Student: The target is an ACT domain-containing protein from Rhizobium: MSGEHVTAFETRLLDFRTQRTVRGQCFLGGRVISLTRREDFGVAIVELKKLFGEYTIARLPVLAPIPSWSDGAGFVNISRGEDELSVICLRERVPATVKSEGEWACFKVVDPVVFGETGSVLSVVKPVSENGIGVLALSTFNGNYLLVPSRDAAAAVGFITAAGHRVA

The starting nanobody, numbered sequentially, is: EVQLVESGGGQVETGGSLRLSCQASGSTFSNYNAAWFRQRPGKEREFVATINSDGDRITYGSSVKGRFTISRDNAKSTVYLQMNSLKPEDTAVYYCYADGARDVSWGQGTQVTVSS

Predicted complex (target, then binder):
Amino acid sequence: MSGEHVTAFETRLLDFRTQRTVRGQCFLGGRVISLTRREDFGVAIVELKKLFGEYTIARLPVLAPIPSWSDGAGFVNISRGEDELSVICLRERVPATVKSEGEWACFKVVDPVVFGETGSVLSVVKPVSENGIGVLALSTFNGNYLLVPSRDAAAAVGFITAAGHRVA
Amino acid sequence: EVQLVESGGGQVETGGSLRLSCQASGSTFSNYNAAWFRQRPGKEREFVATINSDGDRITYGSSVKGRFTISRDNAKSTVYLQMNSLKPEDTAVYYCYADGARDVSWGQGTQVTVSS
């Protein structure tokens, strides 16, 4: 974690999509240059929401076909790695005979993914992890998701909000 | 769906104590983690204390640790916040929070005002 701060920030105006209540506009070159409040120090403040339901992480052999039970409501993450097929979905859909781990609460970062932006996922994960809560982070094209043990979900919300983020 | 109603707020002098209660209904409360949050004037809602469903994991915000105690009575579907050594900066609306597998719920809030 760096303590370096560089105060020259830039963004573009002409966007009627409002910034998060704090405002901000910026120009570059013949454009307006202004500071976004959160990026003055390279750490973004975000909003998270807890998704409905309880999740689990199922493990299948690496060459297994993607199971039909994985598809359904809620967040679904299917990863085929070198050693396994991993499925994250609502726990109620996973058959009892399938090896699975845990009872997880899932949080979605409401703010859209900005490719190339640094620190936003870390800024949420760090306060949770530093306080002894296991956290798993997953990124997709449009979203960042965090999984924490269900028994720790309320504490995780506490630590996330203490770090300045919002939880809906 | 769980419904939460806070009580016990009011006005108290610096150094005093209050005990907040949060009564849950509509679902089996013992399946929920519970917490207290607060919103001070002009500030975002912030974490005060959490207690998991069976009561064996408790956490506190740094500004209240040592002065506030969270507890729960699952037979009565109630969570409590004992607030001691109150300071003017503890003035806020206090919200009860419940977090279960199927839903989350917030109470309507109870005002606590600590006068100098």
């Amino acid at each position: 974690m760096s303590g370096e701060h560089v105060t020259a920030f830039e963004t573009r105006l002409l966007d009627f999509r409002t910034q998060r209540t704090v405002r901000g506009q910026c120009f570059l070159g013949g454009r307006v240059i202004s500071l976004t409040r959160r990026e003055d120090f390279g750490v973004a403040i975000v909003e998270l929401k807890k998704l409905f339901g309880e999740y689990t992480i199922a493990r299948l052999p690496v060459l297994a076909p993607i199971p039909s039970w994985s598809d359904g409501a809620g967040f679904v993450n299917i990863s085929r790695g070198e050693d396994e097929l991993s499925v994250i979905c609502l726990r109620e859909r996973v058959p009892a005979t399938v090896k699975s781990e845990g009872e997880w609460a899932c949080f979605k970062v409401v703010d859209p993914v900005v490719f190339g932006e640094t620190g936003s996922v870390l800024s949420v994960v760090k306060p949770v992890s530093e306080n002894g809560i296991g956290v798993l982070a997953l990124s997709t094209f449009n979203g960042n998701y965090l999984l924490v043990p269900s028994r720790d979900a309320a504490a995780a919300v506490g630590f996330i909000t203490a770090a300045g983020h919002r939880v809906a | 769906e769980v419904q939460l109603v806070e009580s016990g707020g009011g006005q108290v002098e610096t150094g005093g104590s209050l005990r907040l209660s949060c009564q849950a209904s509509g679902s089996t409360f013992s399946n929920y983690n519970a917490a207290w949050f607060r919103q001070r004037p002009g500030k975002e809602r912030e974490f005060v204390a959490t207690i998991n469903s069976d009561g064996d994991r408790i956490t506190y915000g740094s500004s209240v640790k040592g002065r506030f105690t969270i507890s729960r009575d699952n037979a009565k579907s109630t969570v409590y916040l004992q607030m001691n050594s109150l300071k003017p900066e503890d003035t806020a609306v206090y919200y009860c929070y419940a977090d279960g597998a199927r839903d989350v719920s917030w109470g309507q809030g109870t005002q606590v005002t600590v006068s100098s």

All structures and binding effects here are computational predictions, not observations.

Does N33M/T50I/A101N, spanning all three CDRs, bind at least as well as the starting template?

Tutor: The original residues have no assignable contacts, because the template has no reliable placement. The design is predicted to fall short, and it is not reliably placed either.

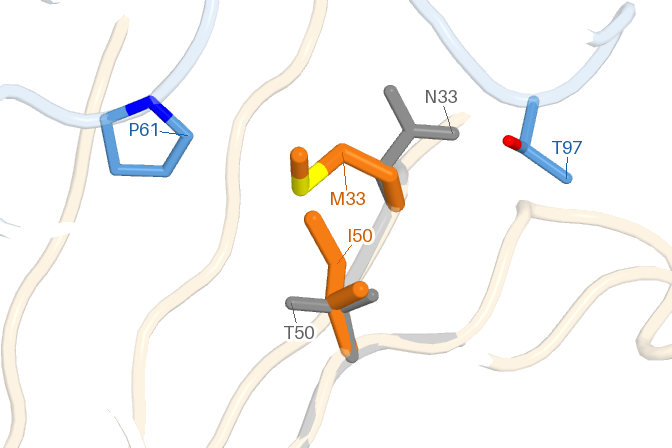
N33M/T50I near target Pro61 and Thr97, overlaid on the variant's pose, with old side chains gray, new ones orange and target residues blue. Dashes in these pictures mark polar contacts in a single prediction; the text follows the consensus of the predictions, so the two can differ.

Student: Does D99S, removing a CDR3 charge, weaken or strengthen the grip?

Tutor: Asp99 has no known partner yet. The predicted grip weakens, with no dependable pose to explain why.

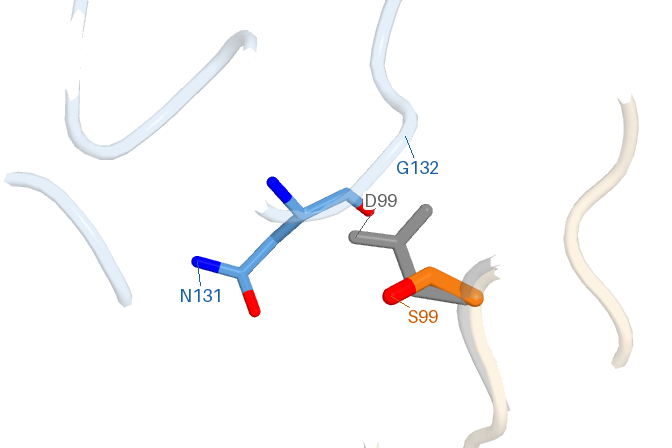
D99S near target Asn131 and Gly132, overlaid on the variant's pose.

Student: Does N33E/Y97V/D99M tighten or loosen the complex?

Tutor: These residues also lack established contacts. The modelled complex loosens, and its geometry remains uncertain.

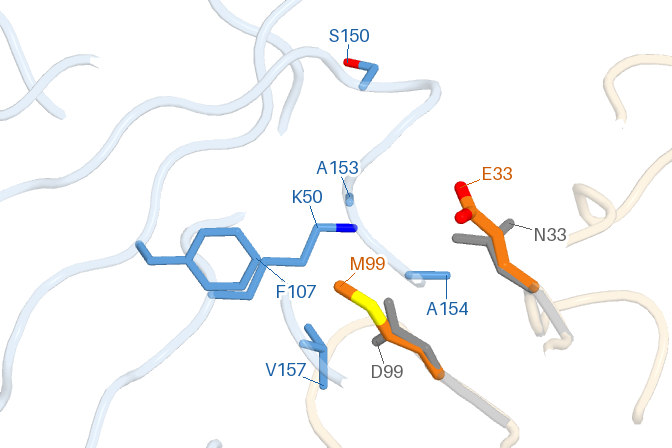
N33E/D99M near target Lys50, Ser150 and Ala154, overlaid on the variant's pose.

Student: Is T50I/R57M/G100P a stronger or weaker candidate?

Tutor: Again, the original contacts are unknown. It seems weaker in the predictions, which offer no trustworthy pose to interpret.

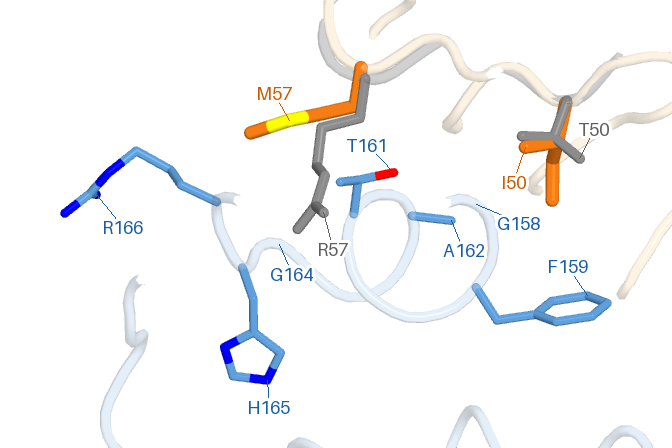
T50I/R57M near target Gly158, Phe159 and Ala162, overlaid on the variant's pose.

Student: Tighter or looser after V104T, in CDR3?

Tutor: Val104 has no defined partner. Binding is predicted to be tighter, so this becomes the template. A credible pose emerges, with Thr104 against target Lys50. Threonine resembles valine in shape but has a hydroxyl, which may suit that charged neighbor.

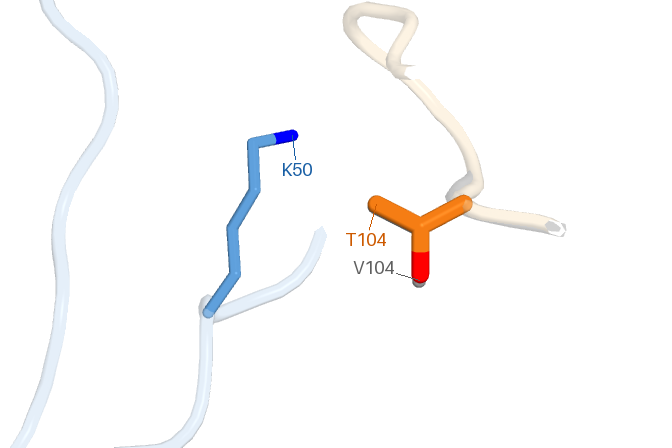
V104T beside target Lys50.

Student: Does R102Y at least match the new template?

Tutor: Arg102, in CDR3, rests on target Phe52 and forms a salt bridge with target Glu92. The design is predicted to surpass the template and replaces it. Tyr102 hydrogen-bonds to Glu92 and lies against target Phe52 and Gly53. Its ring probably covers that loop better while retaining a polar link.

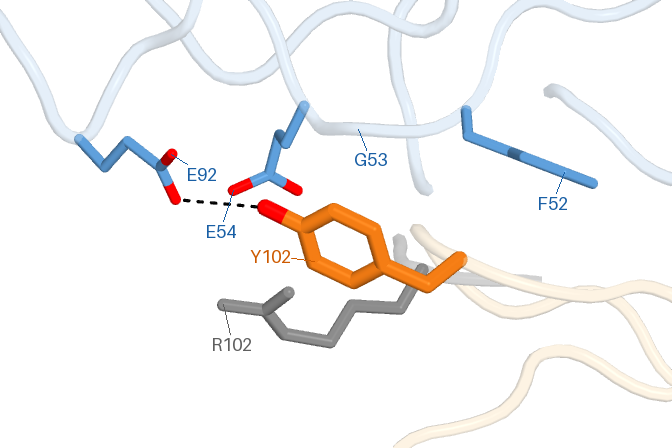
R102Y with target Phe52, Gly53 and Glu92.

Student: What does R57Q/G100E/A101Q do to the grip?

Tutor: Arg57, in CDR2, forms a salt bridge with target Asp152 and touches target Arg151 despite their like charges. The backbones of Gly100 and Ala101 hydrogen-bond to target Lys50 and Gly53, respectively. The predicted grip weakens greatly, with no reliable pose. Losing the bridge or crowding CDR3 could be responsible.

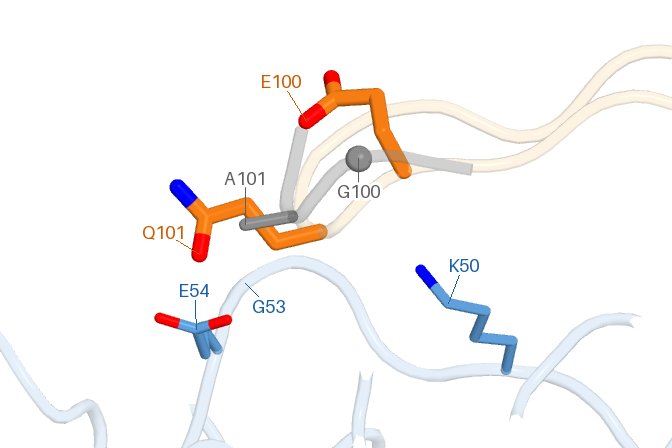
G100E/A101Q with target Lys50, Gly53 and Glu54.

Student: Does R57S/A101G/Y102S tighten or loosen the complex?

Tutor: It alters the residues holding target Asp152, Gly53 and Glu92. The modelled complex loosens greatly and has no settled placement. Serines probably cannot reach as arginine and tyrosine do, though the mutations' effects cannot be separated.

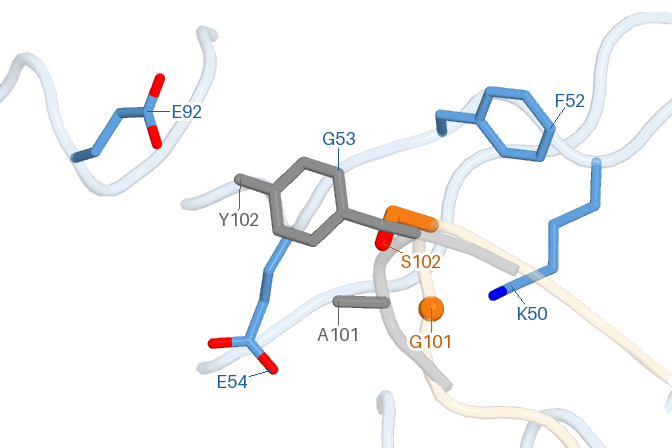
A101G/Y102S near target Phe52, Gly53 and Glu92, overlaid on the template's pose.

Student: Would T28I/N31R/T59F be a stronger or weaker candidate?

Tutor: Thr28 and Asn31, in CDR1, make no lasting contact, and Thr59, in CDR2, only grazes target Ala155. The design is predicted to be much stronger and becomes the template. Ile28 and Arg31 find no steady partners, but Phe59 packs against target Ile133, Ala155 and Phe159. Arg57 gains a hydrogen bond to the target's Gly132 backbone, while framework Phe37 loses target Val157. Covering the hydrophobic patch plausibly helps, but this design cannot apportion credit.

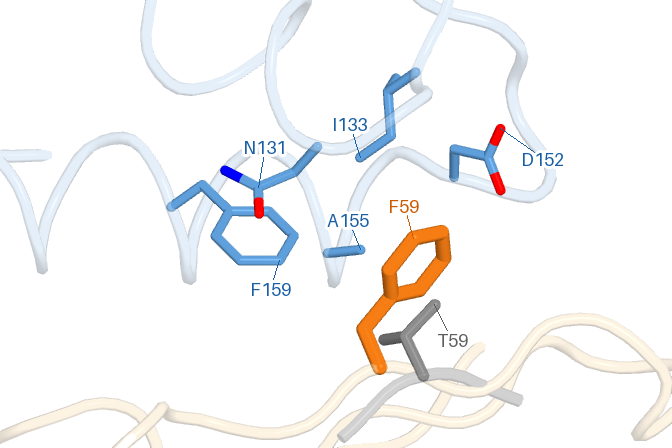
T59F with target Ile133, Ala155 and Phe159.

Student: Tighter or looser after R57Q/F59W/A101G?

Tutor: Arg57 holds target Gly132 and Asp152, Phe59 covers the patch, and Ala101 bonds to target Gly53. Predicted binding is much looser, without a dependable pose. Glutamine cannot form the salt bridge, though any of these mutations may contribute.

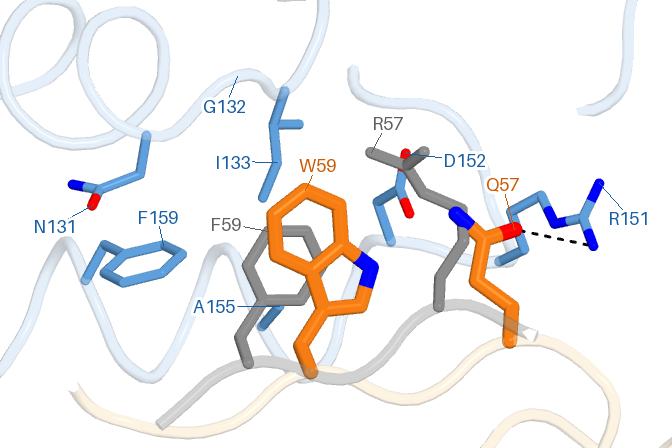
R57Q/F59W with target Ile133, Asp152 and Phe159.

Student: Does R57K/F59T/D99R do as well as the template?

Tutor: Besides those CDR2 contacts, it alters Asp99, which forms a salt bridge with target Lys50. It falls far short in the predictions. The binder sits differently: Lys57 and Thr59 have no steady contacts, while Arg99 takes over target Gly132 and Asp152. Repulsion from Lys50 may encourage that shift.

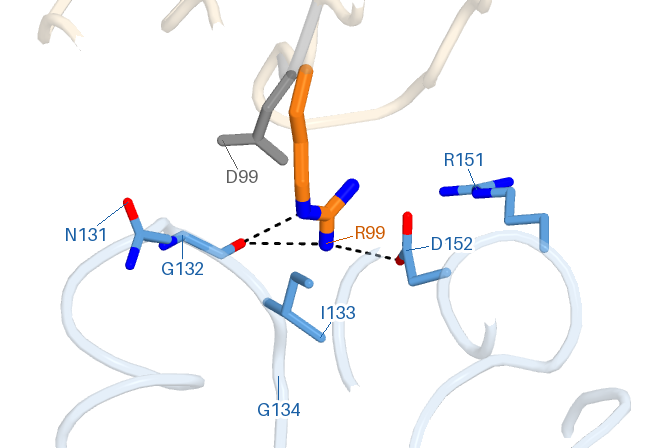
D99R near target Gly132, Ile133 and Asp152, overlaid on the variant's pose.

Student: Does D99Y/G100E/Y102Q weaken or strengthen the grip?

Tutor: Asp99 and Gly100 engage target Lys50, and Tyr102 now contacts target Gly53 and Glu92. The predicted grip is far weaker, and the placement uncertain. CDR3 gives up a salt bridge, a flexible glycine and a ring together, so the cause is unresolved.

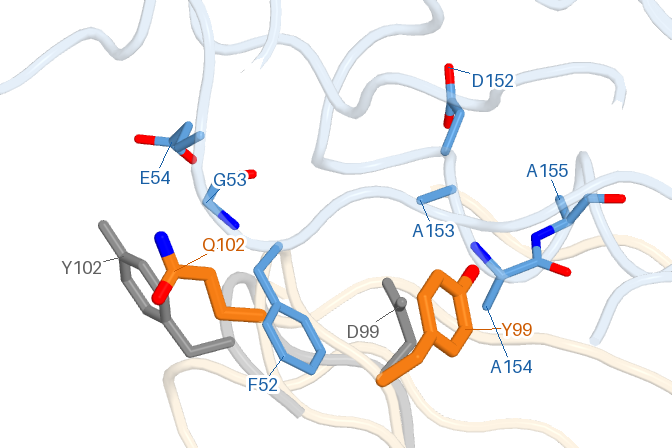
D99Y/Y102Q near target Phe52, Gly53 and Ala154, overlaid on the template's pose.

Student: Does N33S/F59W/Y97L tighten or loosen the complex?

Tutor: Asn33, in CDR1, hydrogen-bonds to the target's Ser150 backbone and touches its Arg151. Phe59 occupies the patch, and Tyr97, in CDR3, rests on target Ala154. The modelled complex loosens greatly. Trp59 keeps the patch, touches target Asp152 and bonds to the target's Asn131 backbone. However, Ser33 only brushes the target, Leu97 loses contact, and Arg57 loses its Gly132 bond. Those losses may outweigh anything tryptophan adds.

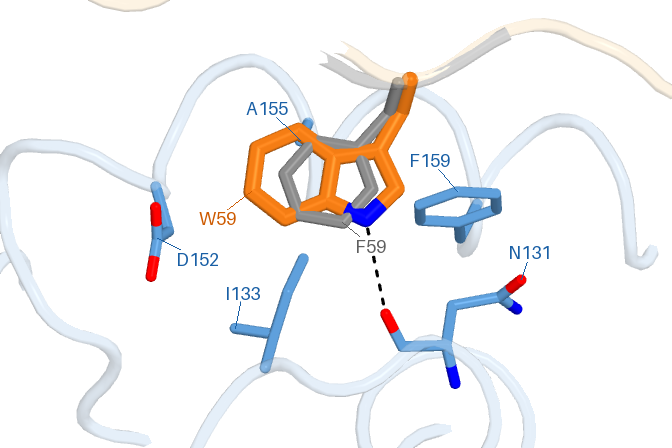
F59W with target Asn131, Ile133 and Phe159.

Student: Is N52D a stronger or weaker candidate?

Tutor: Asn52, in CDR2, leans on target Arg151. The design seems about equivalent in the predictions, so the template stays. Asp52 makes the same contact without a salt bridge, which may be why its charge adds nothing evident.

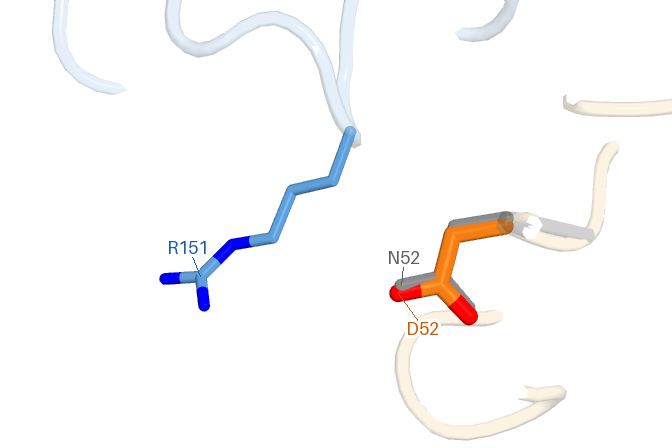
N52D beside target Arg151.

Student: Tighter or looser with N33T?

Tutor: Asn33 supplies the hydrogen bond to target Ser150. Binding is predicted to be much looser. Thr33 instead bonds to the target's Arg151 backbone and touches its Ala154. Asparagine's longer reach probably fits this loop better, so hydrogen bonds are not interchangeable.

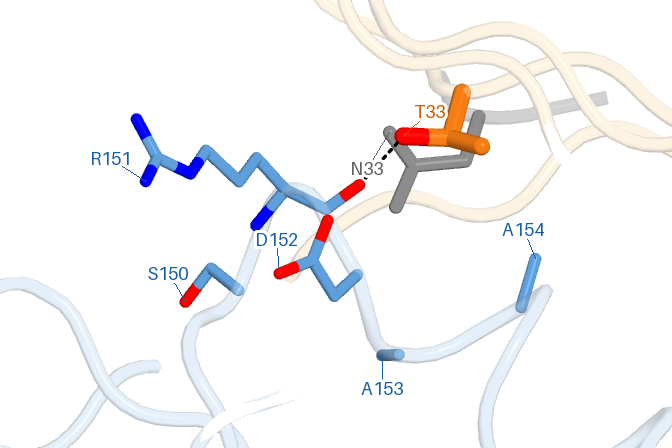
N33T with target Ser150, Arg151 and Ala154.

Student: Does R57K alone at least equal the template?

Tutor: Arg57 engages target Gly132, Arg151 and Asp152. The design is predicted to fall short. Lys57 keeps the Asp152 salt bridge, and binder Asp56 gains one with Arg151, but position 57 loses its Gly132 bond and Arg151 packing. Arginine's broad guanidinium group apparently serves several partners better than lysine's amine.

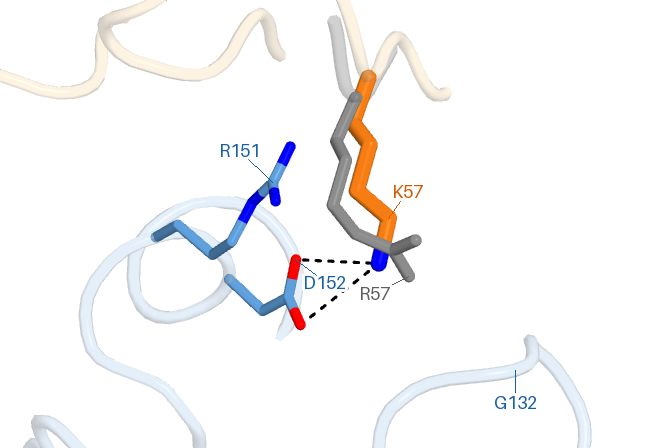
R57K with target Gly132, Arg151 and Asp152.

Student: How does F59T/A101G/Y102S affect the grip?

Tutor: Phe59 covers the patch, while Ala101 and Tyr102 hold target Gly53, and Tyr102 also reaches target Glu92. The predicted grip weakens greatly, leaving no credible pose. Removing both rings probably undermines separate parts of the interface at once.

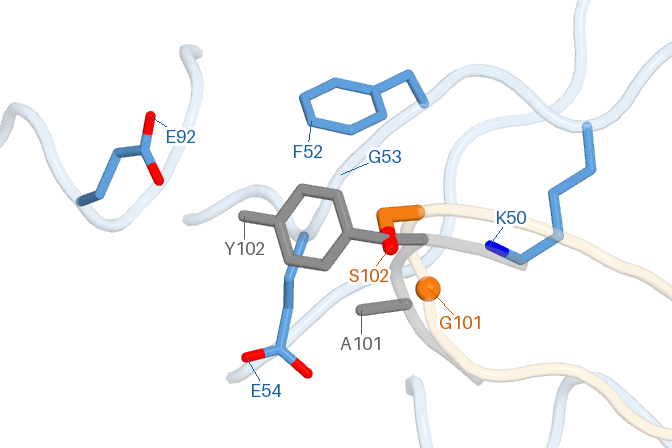
A101G/Y102S with target Phe52, Gly53 and Glu92.

Student: Does F59T alone tighten or loosen the complex?

Tutor: Phe59 spans target Ile133, Ala155 and Phe159. The modelled complex loosens greatly. Thr59 reaches only Phe159, and Arg57 loses its Gly132 bond. This reversal isolates the importance of Phe59, whose ring seems both to fill the patch and to steady Arg57.

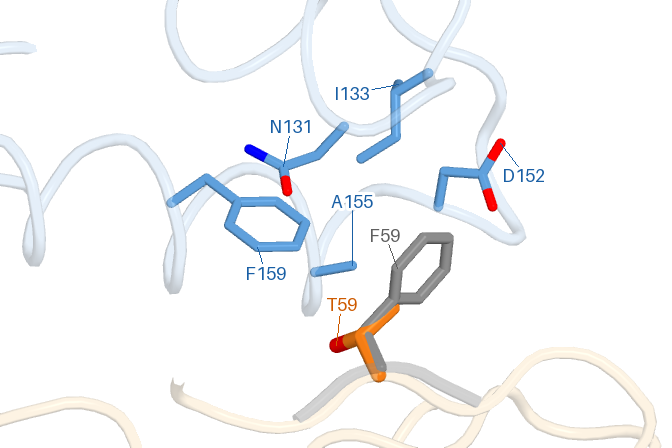
F59T with target Ile133, Ala155 and Phe159.

Student: Which design is best overall?

Tutor: The one carrying T28I/N31R/T59F/R102Y/V104T, confidently placed and predicted to bind far better than the start: EVQLVESGGGQVETGGSLRLSCQASGSIFSRYNAAWFRQRPGKEREFVATINSDGDRIFYGSSVKGRFTISRDNAKSTVYLQMNSLKPEDTAVYYCYADGAYDTSWGQGTQVTVSS

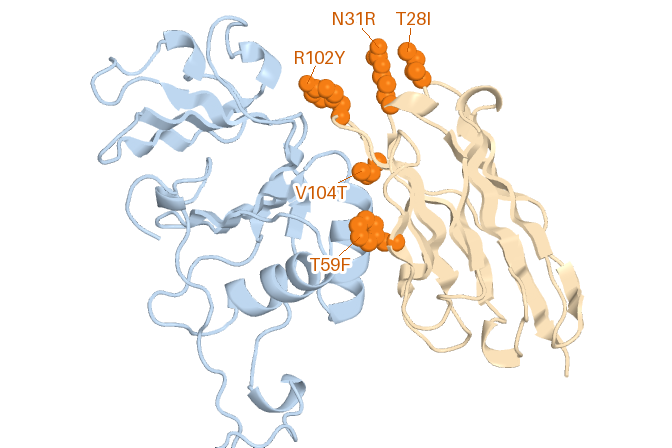
The final complex, with the target pale blue, the binder pale orange and side chains differing from the start as orange spheres.

Student: What does this target want from a binder?

Tutor: The predictions favor phenylalanine at binder position 59, covering target Ile133, Ala155 and Phe159. They favor arginine at 57 for target Asp152 and Gly132, and asparagine at 33 for the target's Ser150 backbone. Binder Phe37, Phe47, Thr50 and Tyr97 line the target helix from Ala154 to Phe159, though none is tested alone.

In CDR3, they favor tyrosine at 102 for target Gly53 and Glu92, and threonine at 104, although its contact does not persist. Keeping Asp99 opposite target Lys50 also looks preferable, as does keeping small Gly100 and Ala101 with their backbone bonds, though those two only ever change alongside others.

Position 52 tolerates asparagine or aspartate, and the value of Ile28 and Arg31 is unresolved. The predictions argue against threonine at 33 or 59, lysine at 57, and replacing several contact residues at once.